The binder covers a patch of a bacterial acylphosphatase where a helix lies beside the edge of a β-sheet. The patch combines hydrophobic side chains, charges of both signs and exposed strand backbone. The binder is a helical miniprotein of 88 residues. Nothing here is measured: every structure and outcome is a computed prediction.

Target sequence: MLALRFTIQGRVQGVGFRYFVLHHARQLGVKGFVKNLPDGSVLVEAVGNEESVYSLMDLCRQGPPRARITGFLVNDALYTDYEDFIIK

Starting binder: HVSPSMQRVIYYEIKRIAREAEASGEGGPEADRRFAAELTQAFSQHLAGTVRVLRRAAREEPSERRRRRYRASARLVRRAARELEARQ

Predicted starting complex, target first:
């Protein structure tokens, strides 16, 4: 069980990033959320087994085809008991 | 301090970046600076912990090339941490 927050910086809003994350999180069984932040970054909170969370993190570093990632911050998250993965 | 789960995440990222650098044929002091810069950016709230994980990874690493890189990067990350502390 692993709980992380990723902040993805760059040209990452308006490029399908949130739907990319939603799709892969559900395929991996990862719970949590993705949202756009006011500063133009994307925030992902991911809770799941370690291998699935690592896989989601690797996918987020790639992003969807039109994304251009310039920074990627990693922090702890709380072990919140989310029911699903959603877009906020 | 840094949590055990965050230490595992840092270790995962160290190994991933090292594999990617080797796959691209990167080497030398500039590659070491890029390696350290990526870790410093990603784990900016966990720099002391990142240094400790790099040192542990070097002790456990059978590849001399990787051991040298991890030690060099630990020095660079520690320098970055001290510079940020001095500005505060």
């Amino acid at each position: 069980m692993l709980a992380l927050r990723f902040t993805i910086q760059g040209r990452v809003q308006g490029v399908g990033f949130r739907y990319f994350v939603l799709h892969h999180a559900r395929q991996l069984g990862v719970k949590g959320f993705v949202k756009n932040l006011p500063d133009g970054s994307v925030l992902v909170e991911a809770v799941g087994n370690e291998e699935s969370v690592y896989s989601l993190m690797d996918l987020c570093r790639q992003g969807p085809p039109r994304a251009r990632i310039t920074g990627f911050l990693v922090n702890d998250a709380l072990y919140t008991d989310y029911e699903d993965f959603i877009i906020k | 301090h840094v949590s055990p789960s965050m230490q595992r995440v840092i270790y995962y990222e160290i190994k991933r970046i090292a594999r990617e650098a080797e796959a691209s044929g990167e080497g030398g002091p500039e590659a070491d600076r890029r390696f350290a810069a990526e870790l410093t950016q990603a784990f900016s709230q966990h720099l002391a912990g990142t240094v400790r994980v790099l040192r542990r990874a070097a002790r456990e690493e059978p590849s001399e090339r990787r051991r040298r890189r991890y030690r060099a990067s630990a020095r660079l990350v520690r320098r970055a941490a001290r510079e940020l502390e001095a500005r505060q």

Each variant is built on the working design, the best one so far, and compared with it. Edits always refer to the binder.

## Variant 1: positions 13, 16 and 42

In the binder's first helix, Glu13 forms a salt bridge with target Arg61, and Arg16 lies against that same arginine. In the second helix, Ala42 shares a backbone hydrogen bond with target Val74. Does E13D+R16L+A42L raise predicted binding?

Result: It doesn't; it lowers it sharply. No reliable pose emerges, so contacts cannot explain the loss. Leucine may be too bulky beside the target strand.

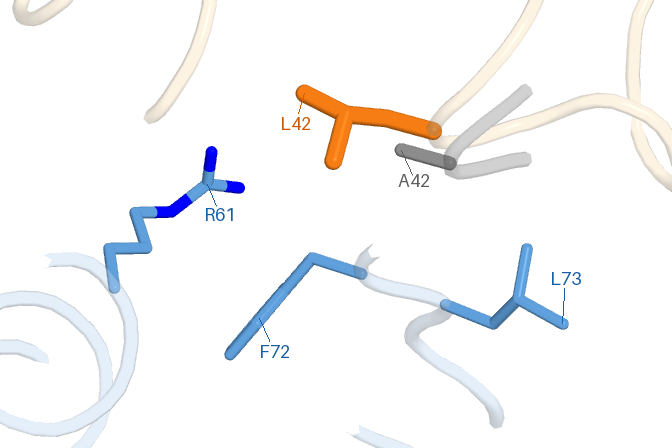
A42L near target Arg61, Phe72 and Leu73, with the old side chain gray, the new one orange and target residues blue. Dashes in these pictures mark polar contacts in a single prediction; the discussion ignores those that don't recur across predictions.

## Variant 2: positions 9, 12 and 42

In the first helix, binder Val9 touches target Leu2 and Leu4, while Tyr12 covers target Tyr54, Met57 and Asp58, hydrogen-bonding to the last. Binder Ala42 bonds only through its backbone. Is V9T+Y12H+A42S a stronger predicted binder than the working design?

Result: Yes, stronger, and it becomes the working design. Thr9 touches target Leu4 and hydrogen-bonds to Tyr54, while His12 keeps only the Tyr54 contact. Ser42 retains the backbone bond and adds bonds to target Arg61 and the Phe72 backbone. The new hydroxyls probably help by reaching polar partners with little added bulk, though no edit is isolated.

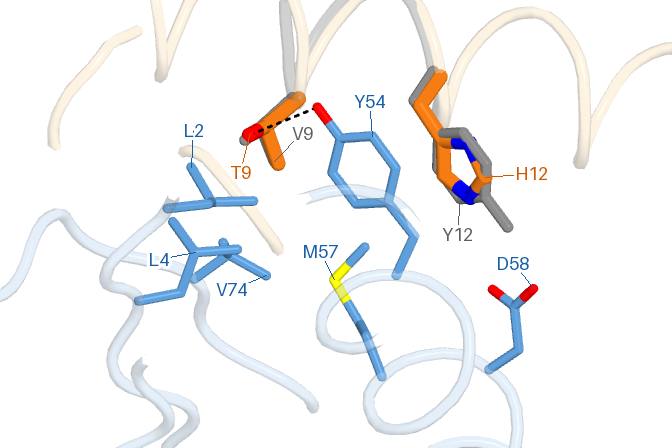
V9T+Y12H with target Leu2, Leu4, Tyr54, Met57 and Asp58.

## Variant 3: positions 8, 16, 43 and 46

Binder Arg8 pairs with target Glu50, and Arg16 meets target Arg61. In the loop after the second helix, Phe43 rests on target Val74 and His46 hydrogen-bonds to target Asn75. Is R8Q+R16V+F43Y+H46R predicted to be better, worse or a tie?

Result: Much worse. The binder cannot be placed with confidence. Giving up the charge that pairs with target Glu50 is one plausible cost.

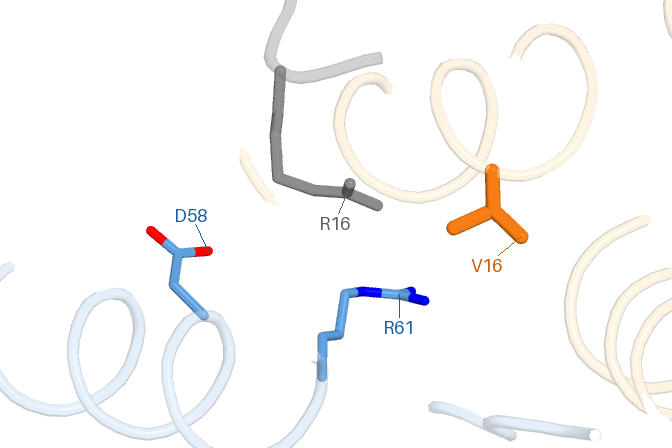
R16V, laid onto the earlier pose, near target Asp58 and Arg61.

## Variant 4: positions 35, 42, 73 and 85

Binder Ser42 bonds to target Arg61, Phe72 and Val74. Binder Phe35, in the second helix, and Ser73 and Glu85, in the fourth, have no lasting target contact. Does F35M+S42A+S73T+E85R make the modelled association less stable?

Result: Yes, less stable. Ala42 keeps only the backbone bond to target Val74, although binder Thr9 gains contact with target Met57. The lost hydroxyl is the likeliest cause, but the other edits could act through the binder's fold.

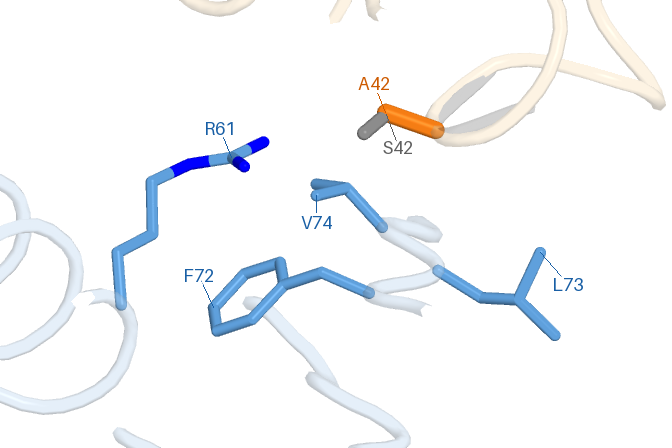
S42A with target Arg61, Phe72, Leu73 and Val74.

## Variant 5: positions 16, 41 and 42

Binder Arg16 lies on target Arg61. Binder Gln41 touches target Gly71 and bonds to the Phe72 backbone, as does Ser42. Following R16Y+Q41E+S42A, how does predicted binding compare?

Result: It is far worse, and the pose changes. Tyr16 lies on target Tyr54, Met57 and Asp58, bonding to Asp58, but Glu41 and Ala42 make no stable contact. The new aromatic packing apparently cannot replace the hold on the strand.

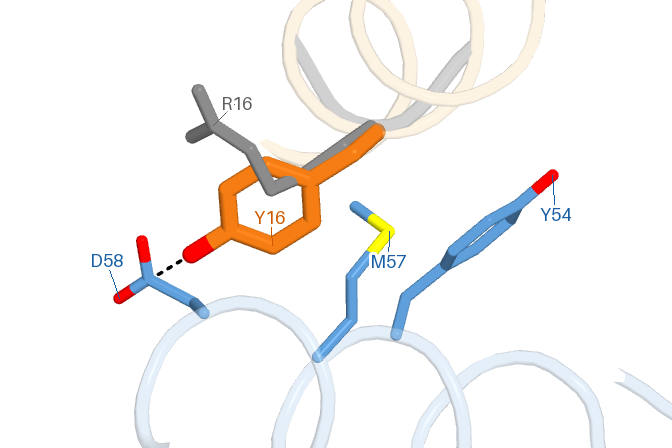
R16Y with target Tyr54, Met57 and Asp58, the old binder laid onto the new pose.

## Variant 6: positions 9, 42, 43 and 45

Binder Thr9 touches target Leu4 and Tyr54, Ser42 bonds to the target strand, Phe43 covers target Val74, and Gln45 grazes target Asn75. Does T9M+S42W+F43L+Q45F raise predicted binding?

Result: It doesn't; binding falls steeply, with no dependable pose. Methionine and tryptophan replace small hydroxyl side chains and may crowd the interface.

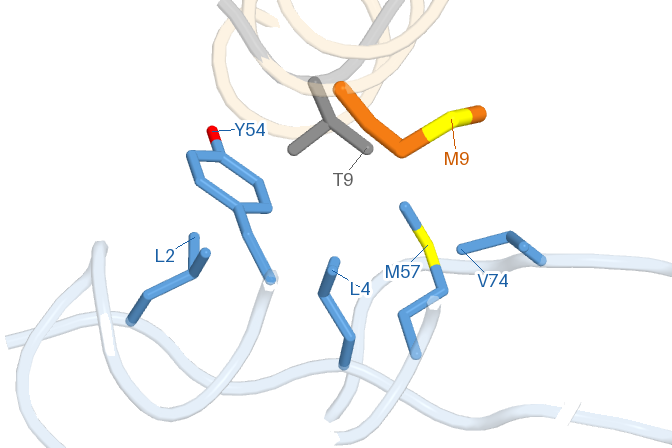
T9M with target Leu2, Leu4, Tyr54, Met57 and Val74.

## Variant 7: positions 16, 38, 41 and 44

Binder Arg16 touches target Arg61, which forms a salt bridge with binder Glu38. Gln41 bonds to the target Phe72 backbone, and Ser44 brushes target Leu73. Is R16Y+E38W+Q41R+S44N a stronger predicted binder?

Result: No, much weaker. Trp38 spreads over target Arg61, Thr70, Gly71 and Phe72, Arg41 bonds to the target Thr70 backbone, and Tyr16 touches target Asp58. Binder Thr9 loses a bond to target Tyr54. Broader packing seems a poor trade for the salt bridge and the original hydrogen bonds.

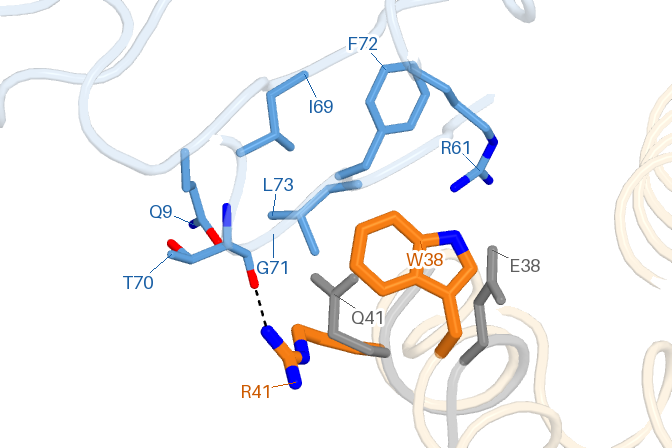
E38W+Q41R with target Arg61, Thr70, Gly71 and Phe72.

## Variant 8: positions 5, 13, 35 and 84

Binder Ser5 only skims target Leu2 and nearby residues. Binder Glu13 touches target Met57 and pairs with Arg61, but sits near the like charge of Asp58. Binder Phe35 and Leu84 have no lasting target contact. Is S5K+E13N+F35V+L84A predicted to be better, worse or a tie?

Result: Better, and it becomes the working design. Lys5 lies against target Leu2 and bonds to the Met1 backbone. Asn13 hydrogen-bonds to target Arg61. Binder Arg16 gains a salt bridge with target Asp58, His12 also reaches Asp58, and Thr9 meets target Met57. Binder Ser3 loses a bond to target Asp76, and Thr9 one to Tyr54. Relieving repulsion near Asp58 and engaging the target's N-terminus may both help, but their shares cannot be separated.

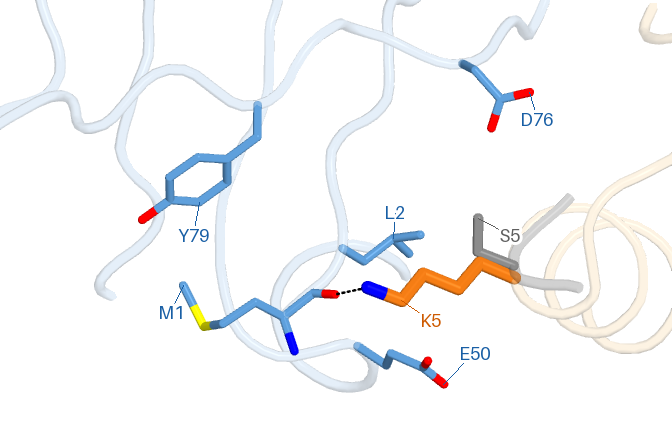
S5K with target Met1, Leu2, Glu50, Asp76 and Tyr79.

## Variant 9: positions 9, 12 and 42

Binder Thr9 contacts target Tyr54 and Met57, His12 bonds to target Asp58, and Ser42 to target Arg61 and the strand. Does T9Y+H12F+S42V make the modelled association less stable?

Result: Yes, far less, and no convincing complex forms. Phenylalanine and valine side chains cannot hydrogen-bond, and tyrosine may not fit at position 9.

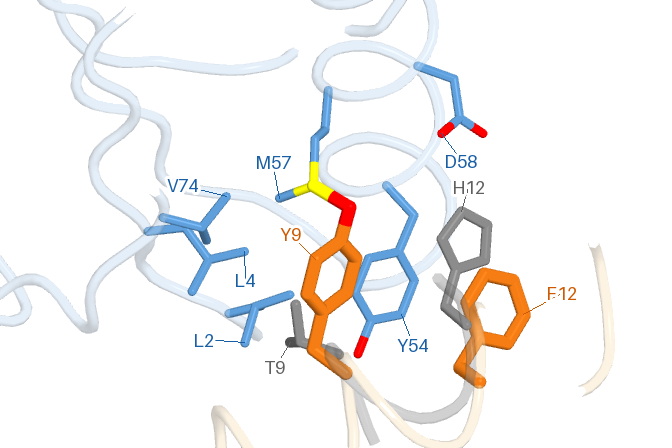
T9Y+H12F with target Leu4, Tyr54, Met57 and Asp58.

## Variant 10: positions 5, 6, 16 and 43

Binder Lys5 engages target Met1 and Leu2, and Met6 rests on target Asn75 and Asp76. Arg16 pairs with target Asp58, and Phe43 covers target Val74. Following K5M+M6V+R16L+F43Y, how does predicted binding compare?

Result: It is much worse, and the pose is uncertain. Leucine cannot keep the salt bridge, which may contribute.

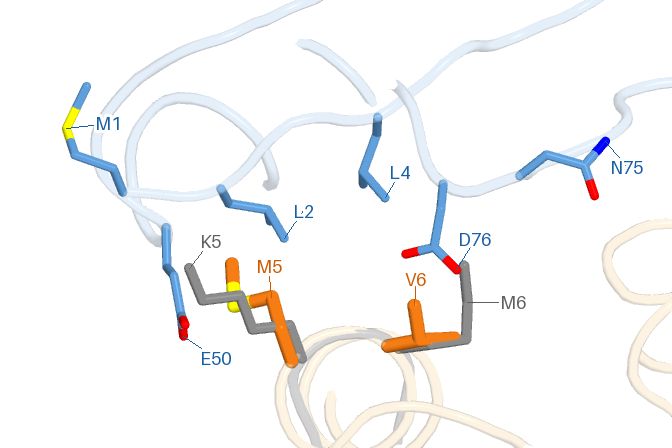
K5M+M6V, laid onto the earlier pose, near target Met1, Leu2, Asn75 and Asp76.

## Variant 11: positions 5, 16, 38 and 41

Binder Lys5 bonds to target Met1, and Gln41 to target Phe72. Binder Arg16 and Glu38 pair with target Asp58 and Arg61, respectively. Does K5L+R16I+E38R+Q41H raise predicted binding?

Result: It doesn't; it lowers it greatly, leaving no trustworthy pose. Neither salt bridge can survive, and Arg38 would probably repel target Arg61.

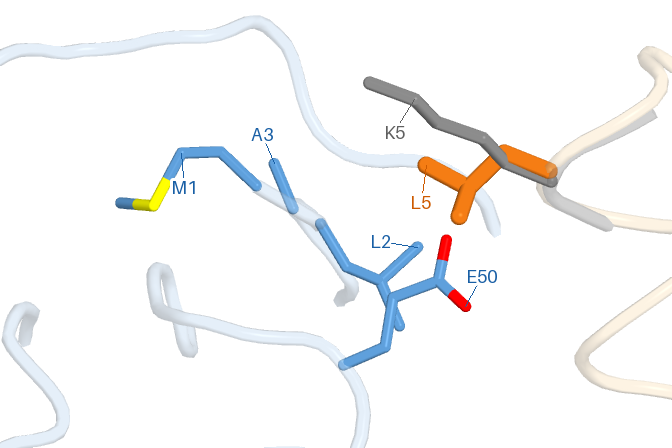
K5L, laid onto the earlier pose, near target Met1, Leu2 and Glu50.

## Variant 12: positions 5, 8, 13 and 42

Binder Lys5 holds target Met1, Arg8 pairs with target Glu50, and Asn13 and Ser42 both bond to target Arg61. Is K5P+R8W+N13Y+S42E a stronger predicted binder?

Result: No, far weaker, with no settled placement. Glutamate could in principle pair with target Arg61, but may be too long here, and proline may disturb the first helix.

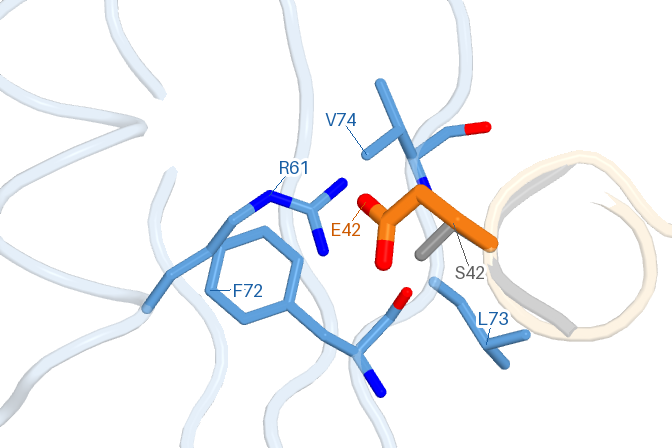
S42E, laid onto the earlier pose, near target Arg61, Phe72 and Val74.

## Variant 13: positions 9, 12, 13 and 42

Binder Thr9 and His12 lie on target Tyr54, while Asn13 and Ser42 share target Arg61. Is T9Y+H12N+N13Y+S42I predicted to be better, worse or a tie?

Result: Much worse. Docking is unreliable, perhaps because the tyrosines and isoleucine add bulk where the partners approach closely.

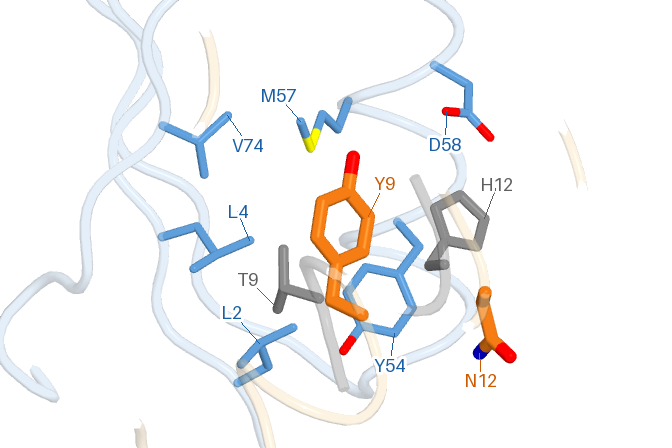
T9Y+H12N with target Leu4, Tyr54, Met57 and Asp58.

## Variant 14: positions 13, 16, 41 and 43

Binder Asn13 bonds to target Arg61, Arg16 pairs with target Asp58, Gln41 bonds to target Phe72, and Phe43 covers target Val74. Does N13Q+R16F+Q41K+F43Y make the modelled association less stable?

Result: Yes, much less. Gln13 bonds to target Asp58 and Arg61, Phe16 lies against both, and Tyr43 stays on target Val74. However, the Asp58 salt bridge is gone, Lys41 bonds to the target Thr70 backbone instead of Phe72, and binder His46 releases target Asn75. These losses appear to outweigh the gains.

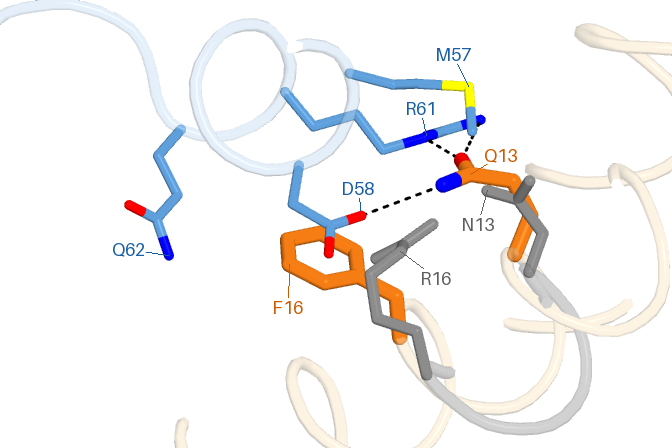
R16F+N13Q with target Met57, Asp58, Arg61 and Gln62.

## Variant 15: positions 6, 12 and 42

Binder Met6 rests on target Asn75 and Asp76, His12 on target Tyr54 and Asp58, and Ser42 bonds to the strand. Following M6R+H12Y+S42F, how does predicted binding compare?

Result: It is far worse, with no credible pose. Tyr12 fits in the starting design, so suspicion falls more on Arg6 or the bulky Phe42.

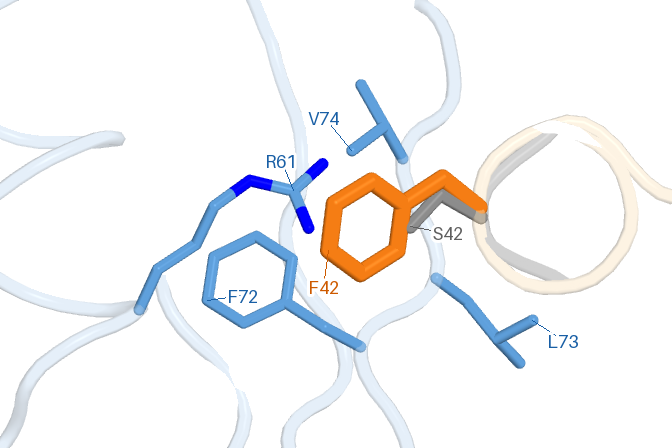
S42F, laid onto the earlier pose, near target Arg61, Phe72 and Val74.

## Variant 16: positions 5, 8 and 42

Binder Lys5 engages target Met1, Arg8 pairs with target Glu50, and Ser42 bonds to target Arg61 and the strand. Does K5E+R8T+S42G raise predicted binding?

Result: It doesn't; binding drops heavily and the pose is unresolved. The first helix turns more negative near target Glu50, which is probably unfavorable, and glycine offers no hydroxyl.

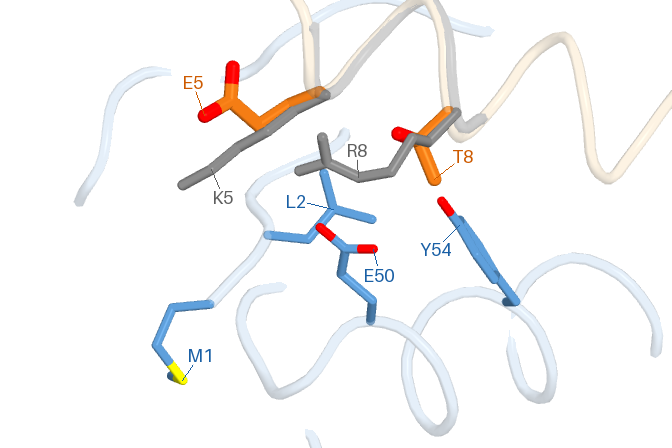
K5E+R8T, laid onto the earlier pose, near target Met1, Leu2 and Glu50.

## Variant 17: positions 8, 16, 43 and 45

Binder Arg8 and Arg16 pair with target Glu50 and Asp58. Phe43 covers target Val74, and Gln45 grazes target Asn75. Is R8Y+R16W+F43W+Q45H a stronger predicted binder?

Result: No, much weaker, and it docks differently. Trp16 moves to target Thr70, Gly71 and Leu73, Trp43 touches target Leu4, Val74 and Asp76, and His45 bonds to Asp76. Tyr8 finds no steady partner. The lost salt bridges may be what keeps the first helix aligned.

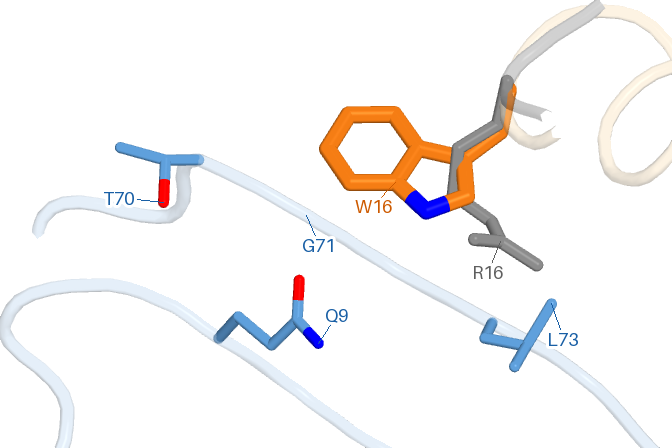
R16W with target Thr70, Gly71 and Leu73, the old binder laid onto the new pose.

## Variant 18: positions 13, 41 and 42

Binder Asn13 bonds to target Arg61, while Gln41 and Ser42 bond to the target strand's backbone. Is N13H+Q41K+S42P predicted to be better, worse or a tie?

Result: Far worse, with no well-defined complex. Proline lacks both a hydroxyl and a backbone NH, so it probably disrupts the bonding along the strand.

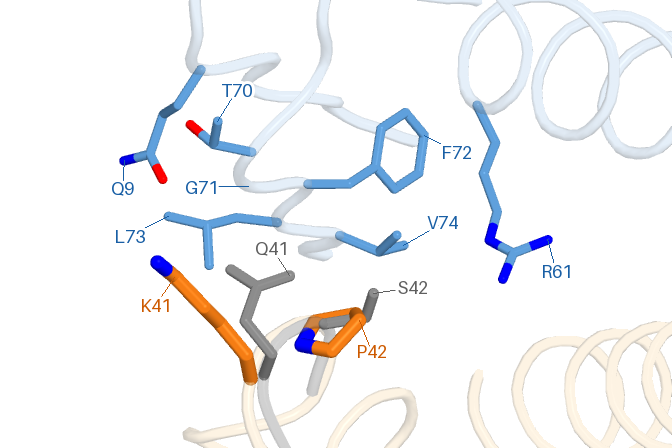
S42P+Q41K with target Arg61, Thr70, Gly71, Phe72 and Val74.

## Variant 19: positions 6, 8 and 13

Binder Met6 touches target Asn75 and Asp76, Arg8 pairs with target Glu50, and Asn13 bonds to target Arg61. Does M6A+R8E+N13H make the modelled association less stable?

Result: Yes, far less, and no firm pose is found. Glu8 would likely repel target Glu50, and alanine gives up methionine's reach.

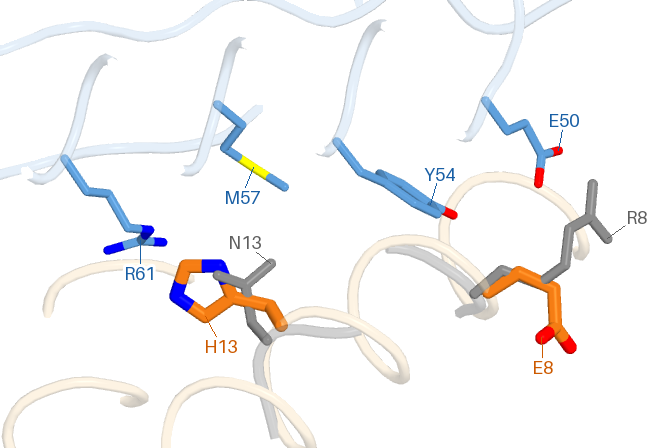
N13H+R8E, laid onto the earlier pose, near target Glu50, Tyr54, Met57 and Arg61.

## The final design

The best design is variant 8, which carries S5K+V9T+Y12H+E13N+F35V+A42S+L84A. Its interface is modelled with confidence, and it is predicted to bind far better than the starting binder.

Final sequence: HVSPKMQRTIYHNIKRIAREAEASGEGGPEADRRVAAELTQSFSQHLAGTVRVLRRAAREEPSERRRRRYRASARLVRRAAREAEARQ

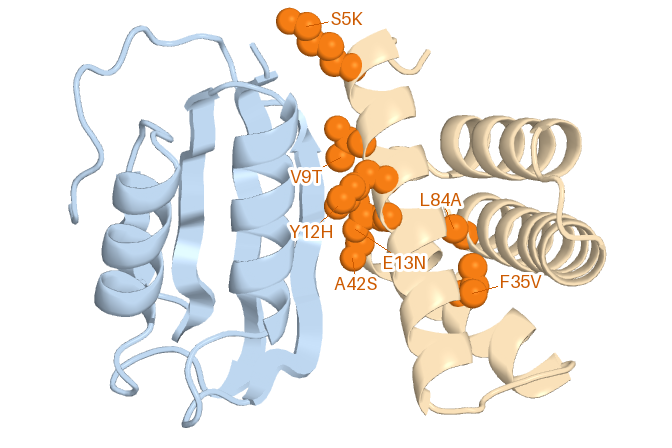
The final complex, with the target pale blue, the binder pale orange and side chains that differ from the start as orange spheres.

## What this target wants

Along the target helix, the predictions favor matched charges: binder Arg8 for target Glu50, Arg16 for Asp58, and Glu38 for Arg61. Between them, they favor modest polar side chains, with binder Thr9 against target Tyr54 and Met57, His12 bonding to Asp58, and neutral Asn13 bonding to Arg61.

Along the strand, they favor hydrogen bonds from binder Gln41 to the target Phe72 backbone and from His46 to target Asn75. Binder Ser42, small and bearing a hydroxyl, links the strand to target Arg61. Binder Phe43 covers target Val74, Met6 rests on target Asn75 and Asp76, and Lys5 reaches the target's N-terminus.

The predictions disfavor bulk at binder positions 9 and 42, loss of the position 42 hydroxyl, reversed charges at 8 or 38, and hydrophobic or aromatic replacements for Arg16. Because every variant combines several edits, these preferences are inferred from recurring patterns.